Client: My target is a Streptomyces nucleotide-binding protein, possibly one domain of it: MLKEIATRFRTREVRSGQVLFEAGQPVTEAYVIAHGRFTRYTAGKYGEEETIGVVTDGDQMGDEAIGQSDPLWLSSVRAETAGVVLVLPWDVVTEFTERVPSLAAHLVGLR

The starting nanobody is: EVQLVESGGGLVQAGGSLRLSCVASGIDDGLLLVAWYRQPPGNERDWVATINSEEIVYADSVKGRFTVSRDNAKNTLYLQMNSLEPEDTATYYCWDILRDIWGQGTLVTVSS

Here is the predicted structure of the unmutated complex.
């Protein structure tokens, strides 16, 4: 089962300063960070950045949108370092979450 | 139970070569999304390479010197390290990213 979903991931290199996604954009893919330091942020009322947190190696993004209709990103993420993300198209995420509930729990980062 | 075991570490002179192995056991599906890391003595872990079935990305510090290869029949991932330098001294780990499993590590010491 993990092999089937693992073959669907694509590797994407990211540059320092690269924005992965912005709040309000459609969730079209999920990410697992293989390497890098990323800042999660939102826009303030006057356009200033407000840092929410940091994500790094092993963290996931997009799992929060599982089960939602036409999900949008609630925050933005920018690379602070060069790095590598593993990318899973959203239609693949929904396919496997419907077929394999235990995998969906794993992708949501259950402890 | 799934386990990863690294081997092949040892003492080597600067300019030398070593080949590390990461062997997976207890896995039905094999190693597909794996990373090599290293931890120099007294320092934080450094990323070395990320490997999926089709793509390999290397850290800049090892590009051109280190090469990852795979033997699917043996569930084994290799790290060929050439032109070793003293700063490559570290314990080397493999990490199965989706299973979140780390090996115990293998020590590489590069003497000047």

Where does it sit?

Consultant: Every structure and outcome here is a computed prediction, not a measurement. Numbering runs sequentially along each chain. The nanobody's CDR1 and CDR3 loops meet a target helix carrying L2, K3 and A6, plus the hydrophobic F9 and L86. CDR2 lies along the target strand bearing T11 and E13, while the framework reaches target A34, H35, D57 and V84.

Client: How does the binder fare with V57N+R99Y?

Consultant: It scores below the start, which remains the current lead. In CDR2, V57 rests against target E13 and V84, whereas asparagine hydrogen-bonds to T11. In CDR3, tyrosine keeps arginine's contact with target L2. Hydrogen bonds to target K3 and D57 also disappear, so the cost could have several sources.

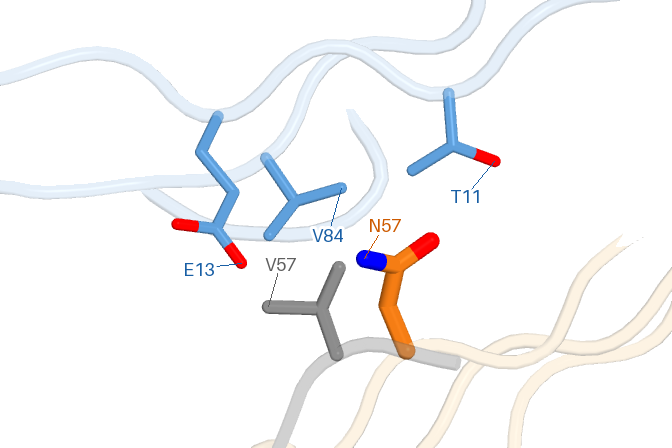
V57N beside target T11, E13 and V84, with the old side chain gray, the new orange and the target blue. The close-ups each come from a single predicted structure, whose polar contacts are dashed; the discussion ignores those that don't recur across predictions.

Client: What about N52S+W95V?

Consultant: Predicted affinity is higher, and this becomes the current lead. Serine in CDR2 preserves asparagine's hydrogen bond to target T11, while valine in CDR3 gives up tryptophan's contact with target G58. The contacts don't explain the gain, and neither swap can be credited alone.

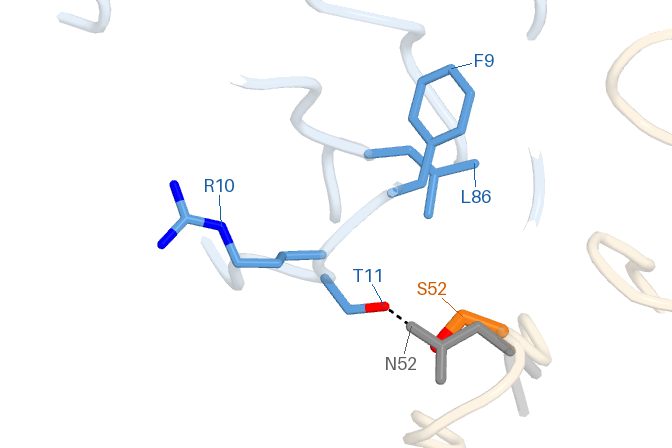
N52S with target F9, R10, T11 and L86.

Client: And S52T?

Consultant: Predicted binding is about level, so serine stays. Threonine adds a methyl group and loses the hydrogen bond to target T11, only grazing it and L86. Binder V57 gains contact with T11, which may compensate.

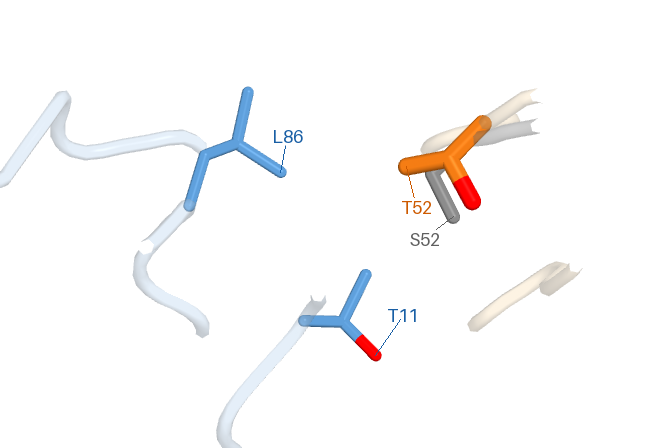
S52T near target T11 and L86.

Client: How does T50A+S53T do in CDR2?

Consultant: It scores far below the current lead. Beforehand, T50 sits against target A34 and S53 just brushes T7. Afterwards the nanobody cannot be placed reliably, leaving it unclear whether shrinking one side chain or branching the other does the damage.

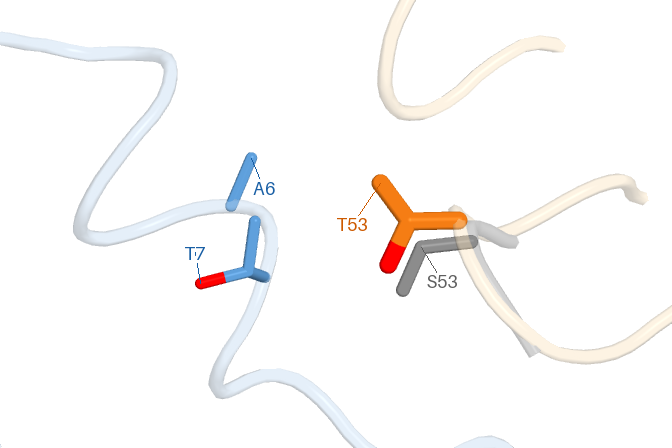
S53T near target A6 and T7.

Client: What does L98E do in CDR3?

Consultant: It is predicted to weaken binding sharply. Leucine nestles against target A6 and F9, and the glutamate design has no dependable binding geometry. Burying a charge among those nonpolar side chains is probably costly.

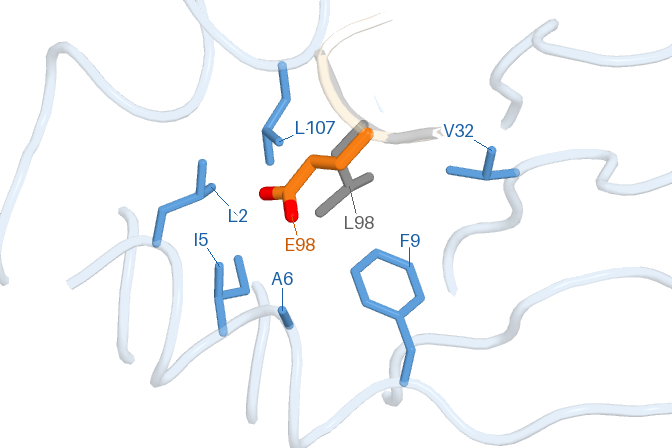
L98E laid onto the earlier design's pose, among target L2, I5, A6, F9, V32 and L107.

Client: And D29W+T50M?

Consultant: That design badly underperforms in silico. In the current lead, D29 of CDR1 hydrogen-bonds to the backbone of target K3, and T50 touches target A34. Both replacements are bulkier and might crowd the interface, but the resulting pose is too uncertain to tell.

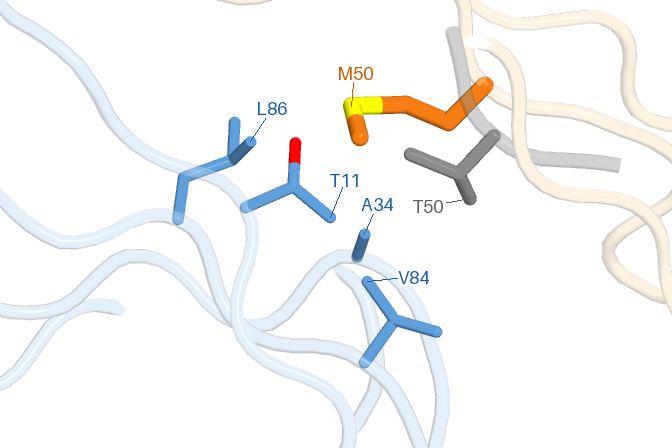
T50M with target T11, A34, V84 and L86.

Client: What happens with L33F in CDR1?

Consultant: Predicted affinity is much lower. Leucine fits against target A6, F9 and L86, while phenylalanine yields no trustworthy placement. Both are hydrophobic, so the likely problem is the ring's size and shape.

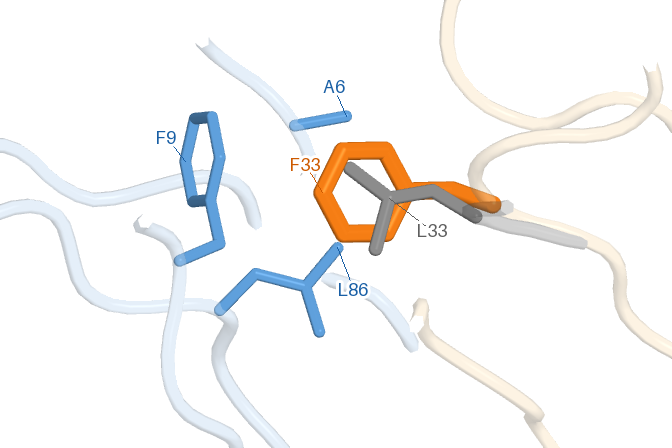
L33F with target A6, F9 and L86.

Client: How about L98Y?

Consultant: It is predicted to bind far worse. Leucine's packing against target A6 and F9 gives way to an uncertain pose. Taken with glutamate, this suggests a spot suited to an aliphatic side chain with no polar tip.

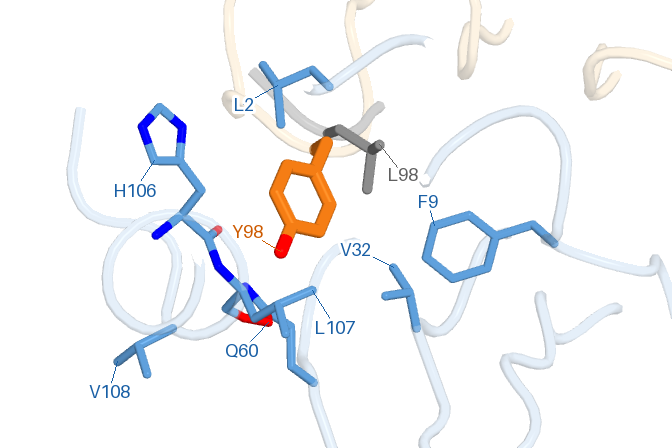
L98Y among target residues including L2, F9, V32 and H106.

Client: What comes of D29Y+V57F?

Consultant: It scores below the current lead. Y29 still touches target K3 but lacks aspartate's hydrogen bond to its backbone. F57 adds target T11 to valine's contacts, yet binder W47 loses target V84 and S52 loses its bond to T11. The ring may displace its neighbors, though either swap could be responsible.

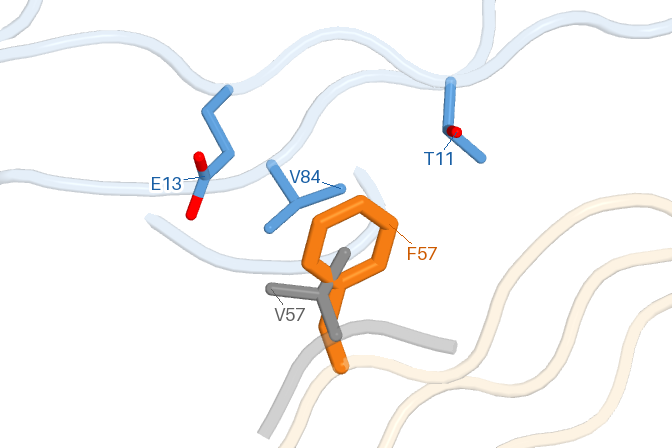
V57F beside target T11, E13 and V84.

Client: And L33V?

Consultant: Predicted affinity is far lower. Valine keeps target A6 but no longer reaches F9 or L86. With both a smaller and a larger hydrophobic residue faring poorly, this position appears to need leucine's particular fit.

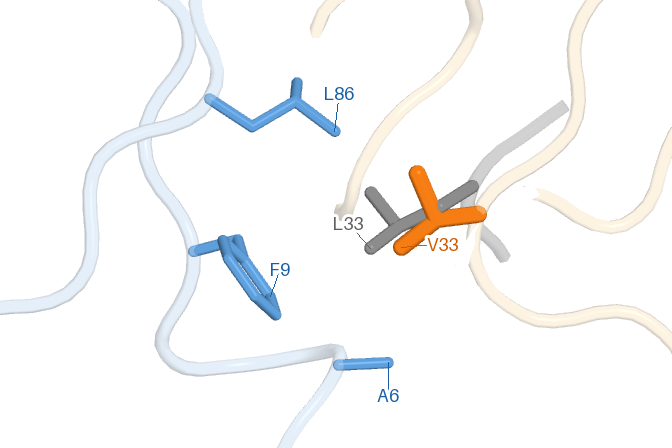
L33V with target A6, F9 and L86.

Client: What does the charge reversal R99D do?

Consultant: Predicted binding is essentially unchanged, and arginine stays. Its contact with target L2 is traded for a hydrogen bond from aspartate to target H106. The position seems to accept either charge.

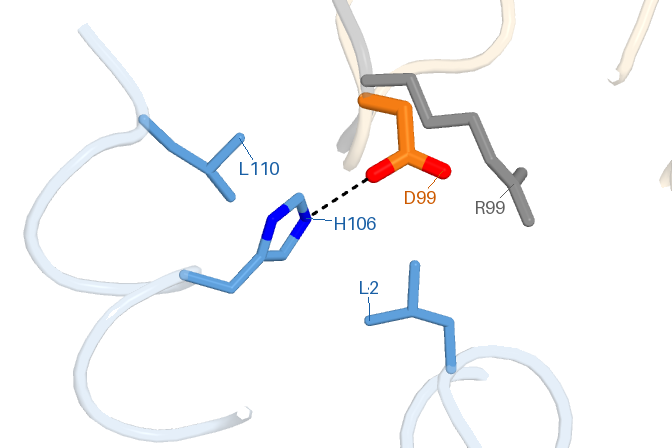
R99D near target L2, H106 and L110.

Client: How does S52F+E55H fare in CDR2?

Consultant: It underperforms the current lead in silico. F52 exchanges serine's bond to target T11 for packing against A6, F9 and L86. H55 touches T11, as glutamate does, and also bonds to the F9 backbone. However, the nanobody shifts, with D29 and L32 losing packing against the target helix, which may outweigh the new contacts.

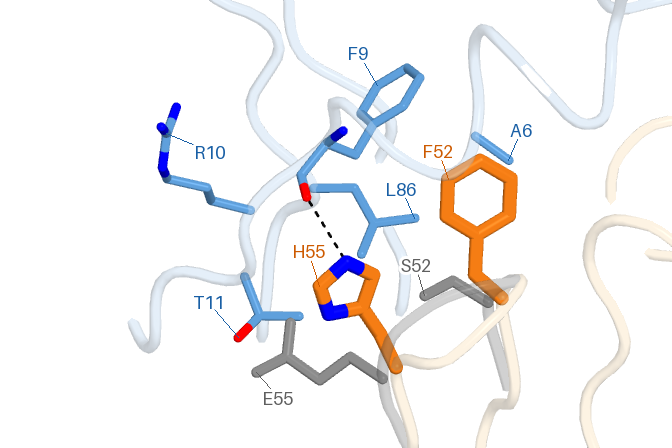
S52F+E55H with target A6, F9, R10, T11 and L86, the old binder laid onto the new pose.

Client: What about E54D in the same loop?

Consultant: It is predicted to strengthen binding and joins the current lead. Glutamate has no consistent partner, but aspartate lies against target R10 and hydrogen-bonds to T11's backbone and side chain. Binder S53 also gains a bond to the backbone of target T7. The charge is the same, so the shorter side chain probably positions its carboxylate better.

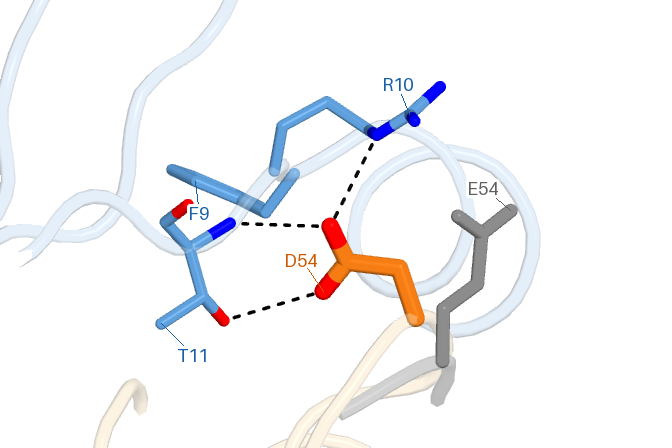
E54D beside target F9, R10 and T11.

Client: And D54L+E55D?

Consultant: This design is predicted to bind worse. Leucine retains contact with target R10, but its side chain cannot hydrogen-bond to T11. D55 keeps glutamate's contact with T11 and adds a hydrogen bond there, apparently without making up the difference.

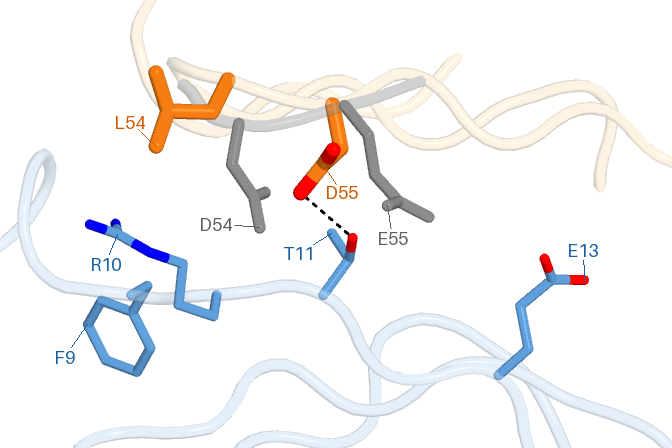
D54L+E55D with target F9, R10, T11 and E13.

Client: Where does S53T+D54E land?

Consultant: It scores below the current lead. T53 leans on target T7 in place of serine's hydrogen bond. E54 loses the bonds to target T11 and hardly reaches R10. That agrees with the earlier preference for aspartate, though threonine's share is unknown.

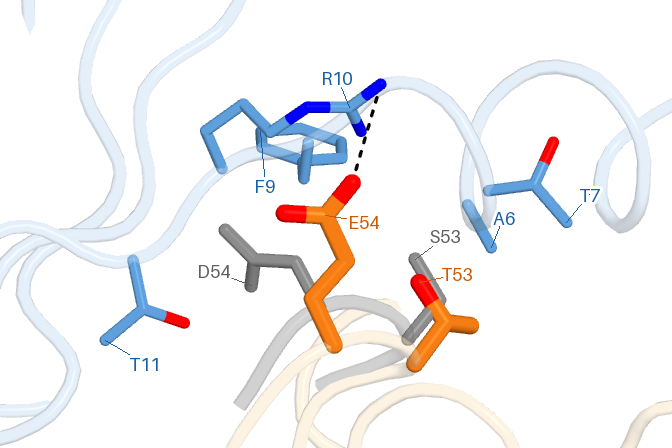
S53T+D54E with target A6, T7, F9, R10 and T11.

Client: How about T50H+S52G?

Consultant: Predicted affinity is lower. Histidine keeps target A34, adds V84 and L86, and bonds to T11, while glycine loses serine's bond to T11. Binder S53 also loses its bond to target T7, and I97 its contact with target L86. Histidine's bulk or glycine's flexibility may unsettle the surrounding fit.

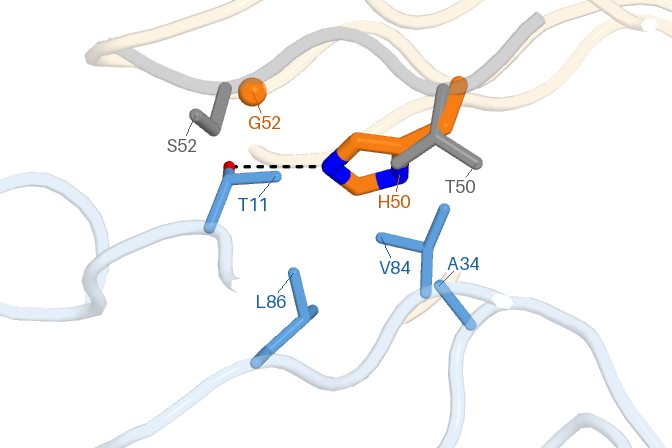
T50H+S52G with target T11, A34, V84 and L86.

Client: What happens with L32W+S53G?

Consultant: The design scores far below the current lead. In CDR1, leucine touches target K3 and A6, whereas tryptophan touches K3 and T7. Glycine drops serine's bond to the T7 backbone. Hydrogen bonds along CDR2 rearrange, and framework Y37 loses its bond to target D57, suggesting a disturbance well beyond the swaps.

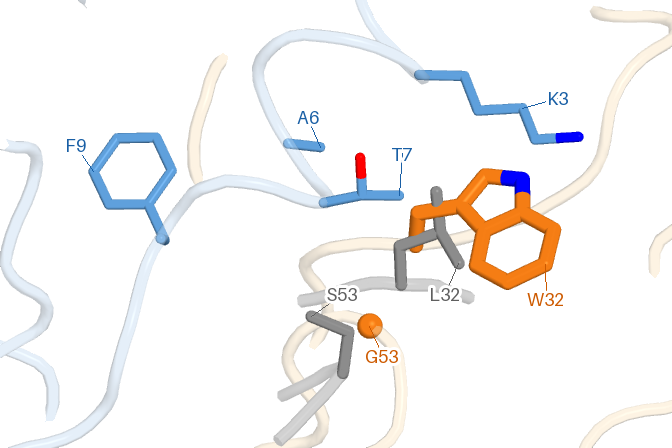
L32W+S53G with target K3, A6, T7 and F9.

Client: And L32I+D100Q?

Consultant: It outperforms the current lead in silico and replaces it. Isoleucine moves the contact from target K3 and A6 to A6 and T7. In CDR3, D100 has no stable partner, and glutamine only skims target G58. A better fit on the helix or removal of a charge could help, but neither is isolated.

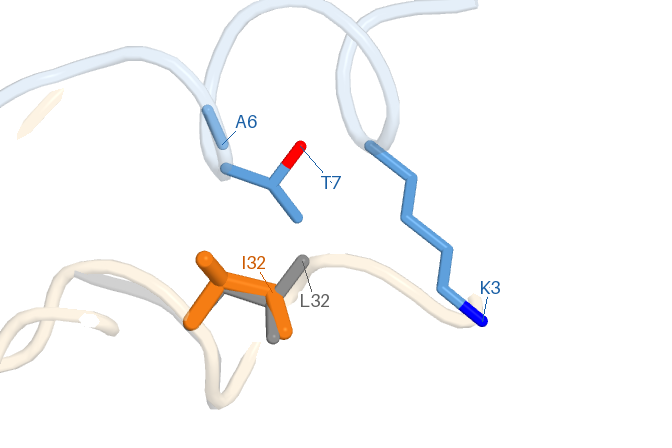
L32I beside target K3, A6 and T7.

Client: Which design is best overall?

Consultant: The one carrying L32I+N52S+E54D+W95V+D100Q. It has a confidently modelled interface and is predicted to bind far better than the start. Its sequence is: EVQLVESGGGLVQAGGSLRLSCVASGIDDGLILVAWYRQPPGNERDWVATISSDEIVYADSVKGRFTVSRDNAKNTLYLQMNSLEPEDTATYYCVDILRQIWGQGTLVTVSS

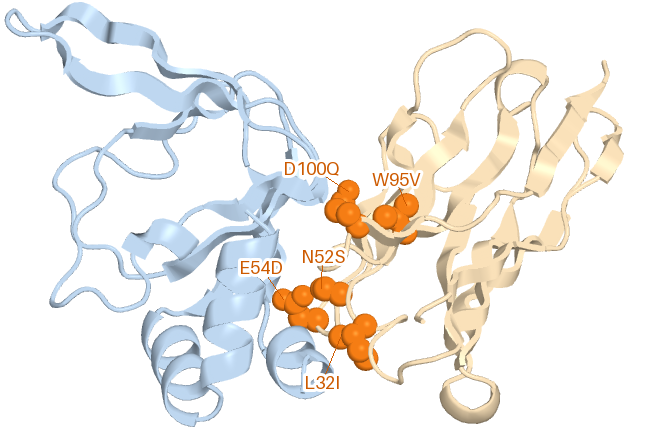
The final complex, with the target pale blue, the binder pale orange and side chains that differ from the start as orange spheres.

Client: So what does this target want from a binder?

Consultant: The predictions favor a closely fitted hydrophobic center, with leucines at binder positions 33 and 98 covering target A6 and F9, and L33 also reaching L86. Beside it they favor short polar side chains in CDR2, most clearly D54 against target R10 and T11. Serine or threonine serves at 52, and S53 bonds to the target helix backbone.

The best design also has I32 on that helix and retains D29, T50, E55 and V57, although the evidence there, as for S53, comes only from paired swaps. Framework Y37 and W47, along with I97 in CDR3, contribute contacts but are never varied. Position 99 tolerates either charge.

The predictions argue against resizing L33, putting a charge or a polar ring at 98, or lengthening D54. Designs that add bulky rings around the center also fare worse, even when they gain contacts, so weigh each new contact against those it may displace.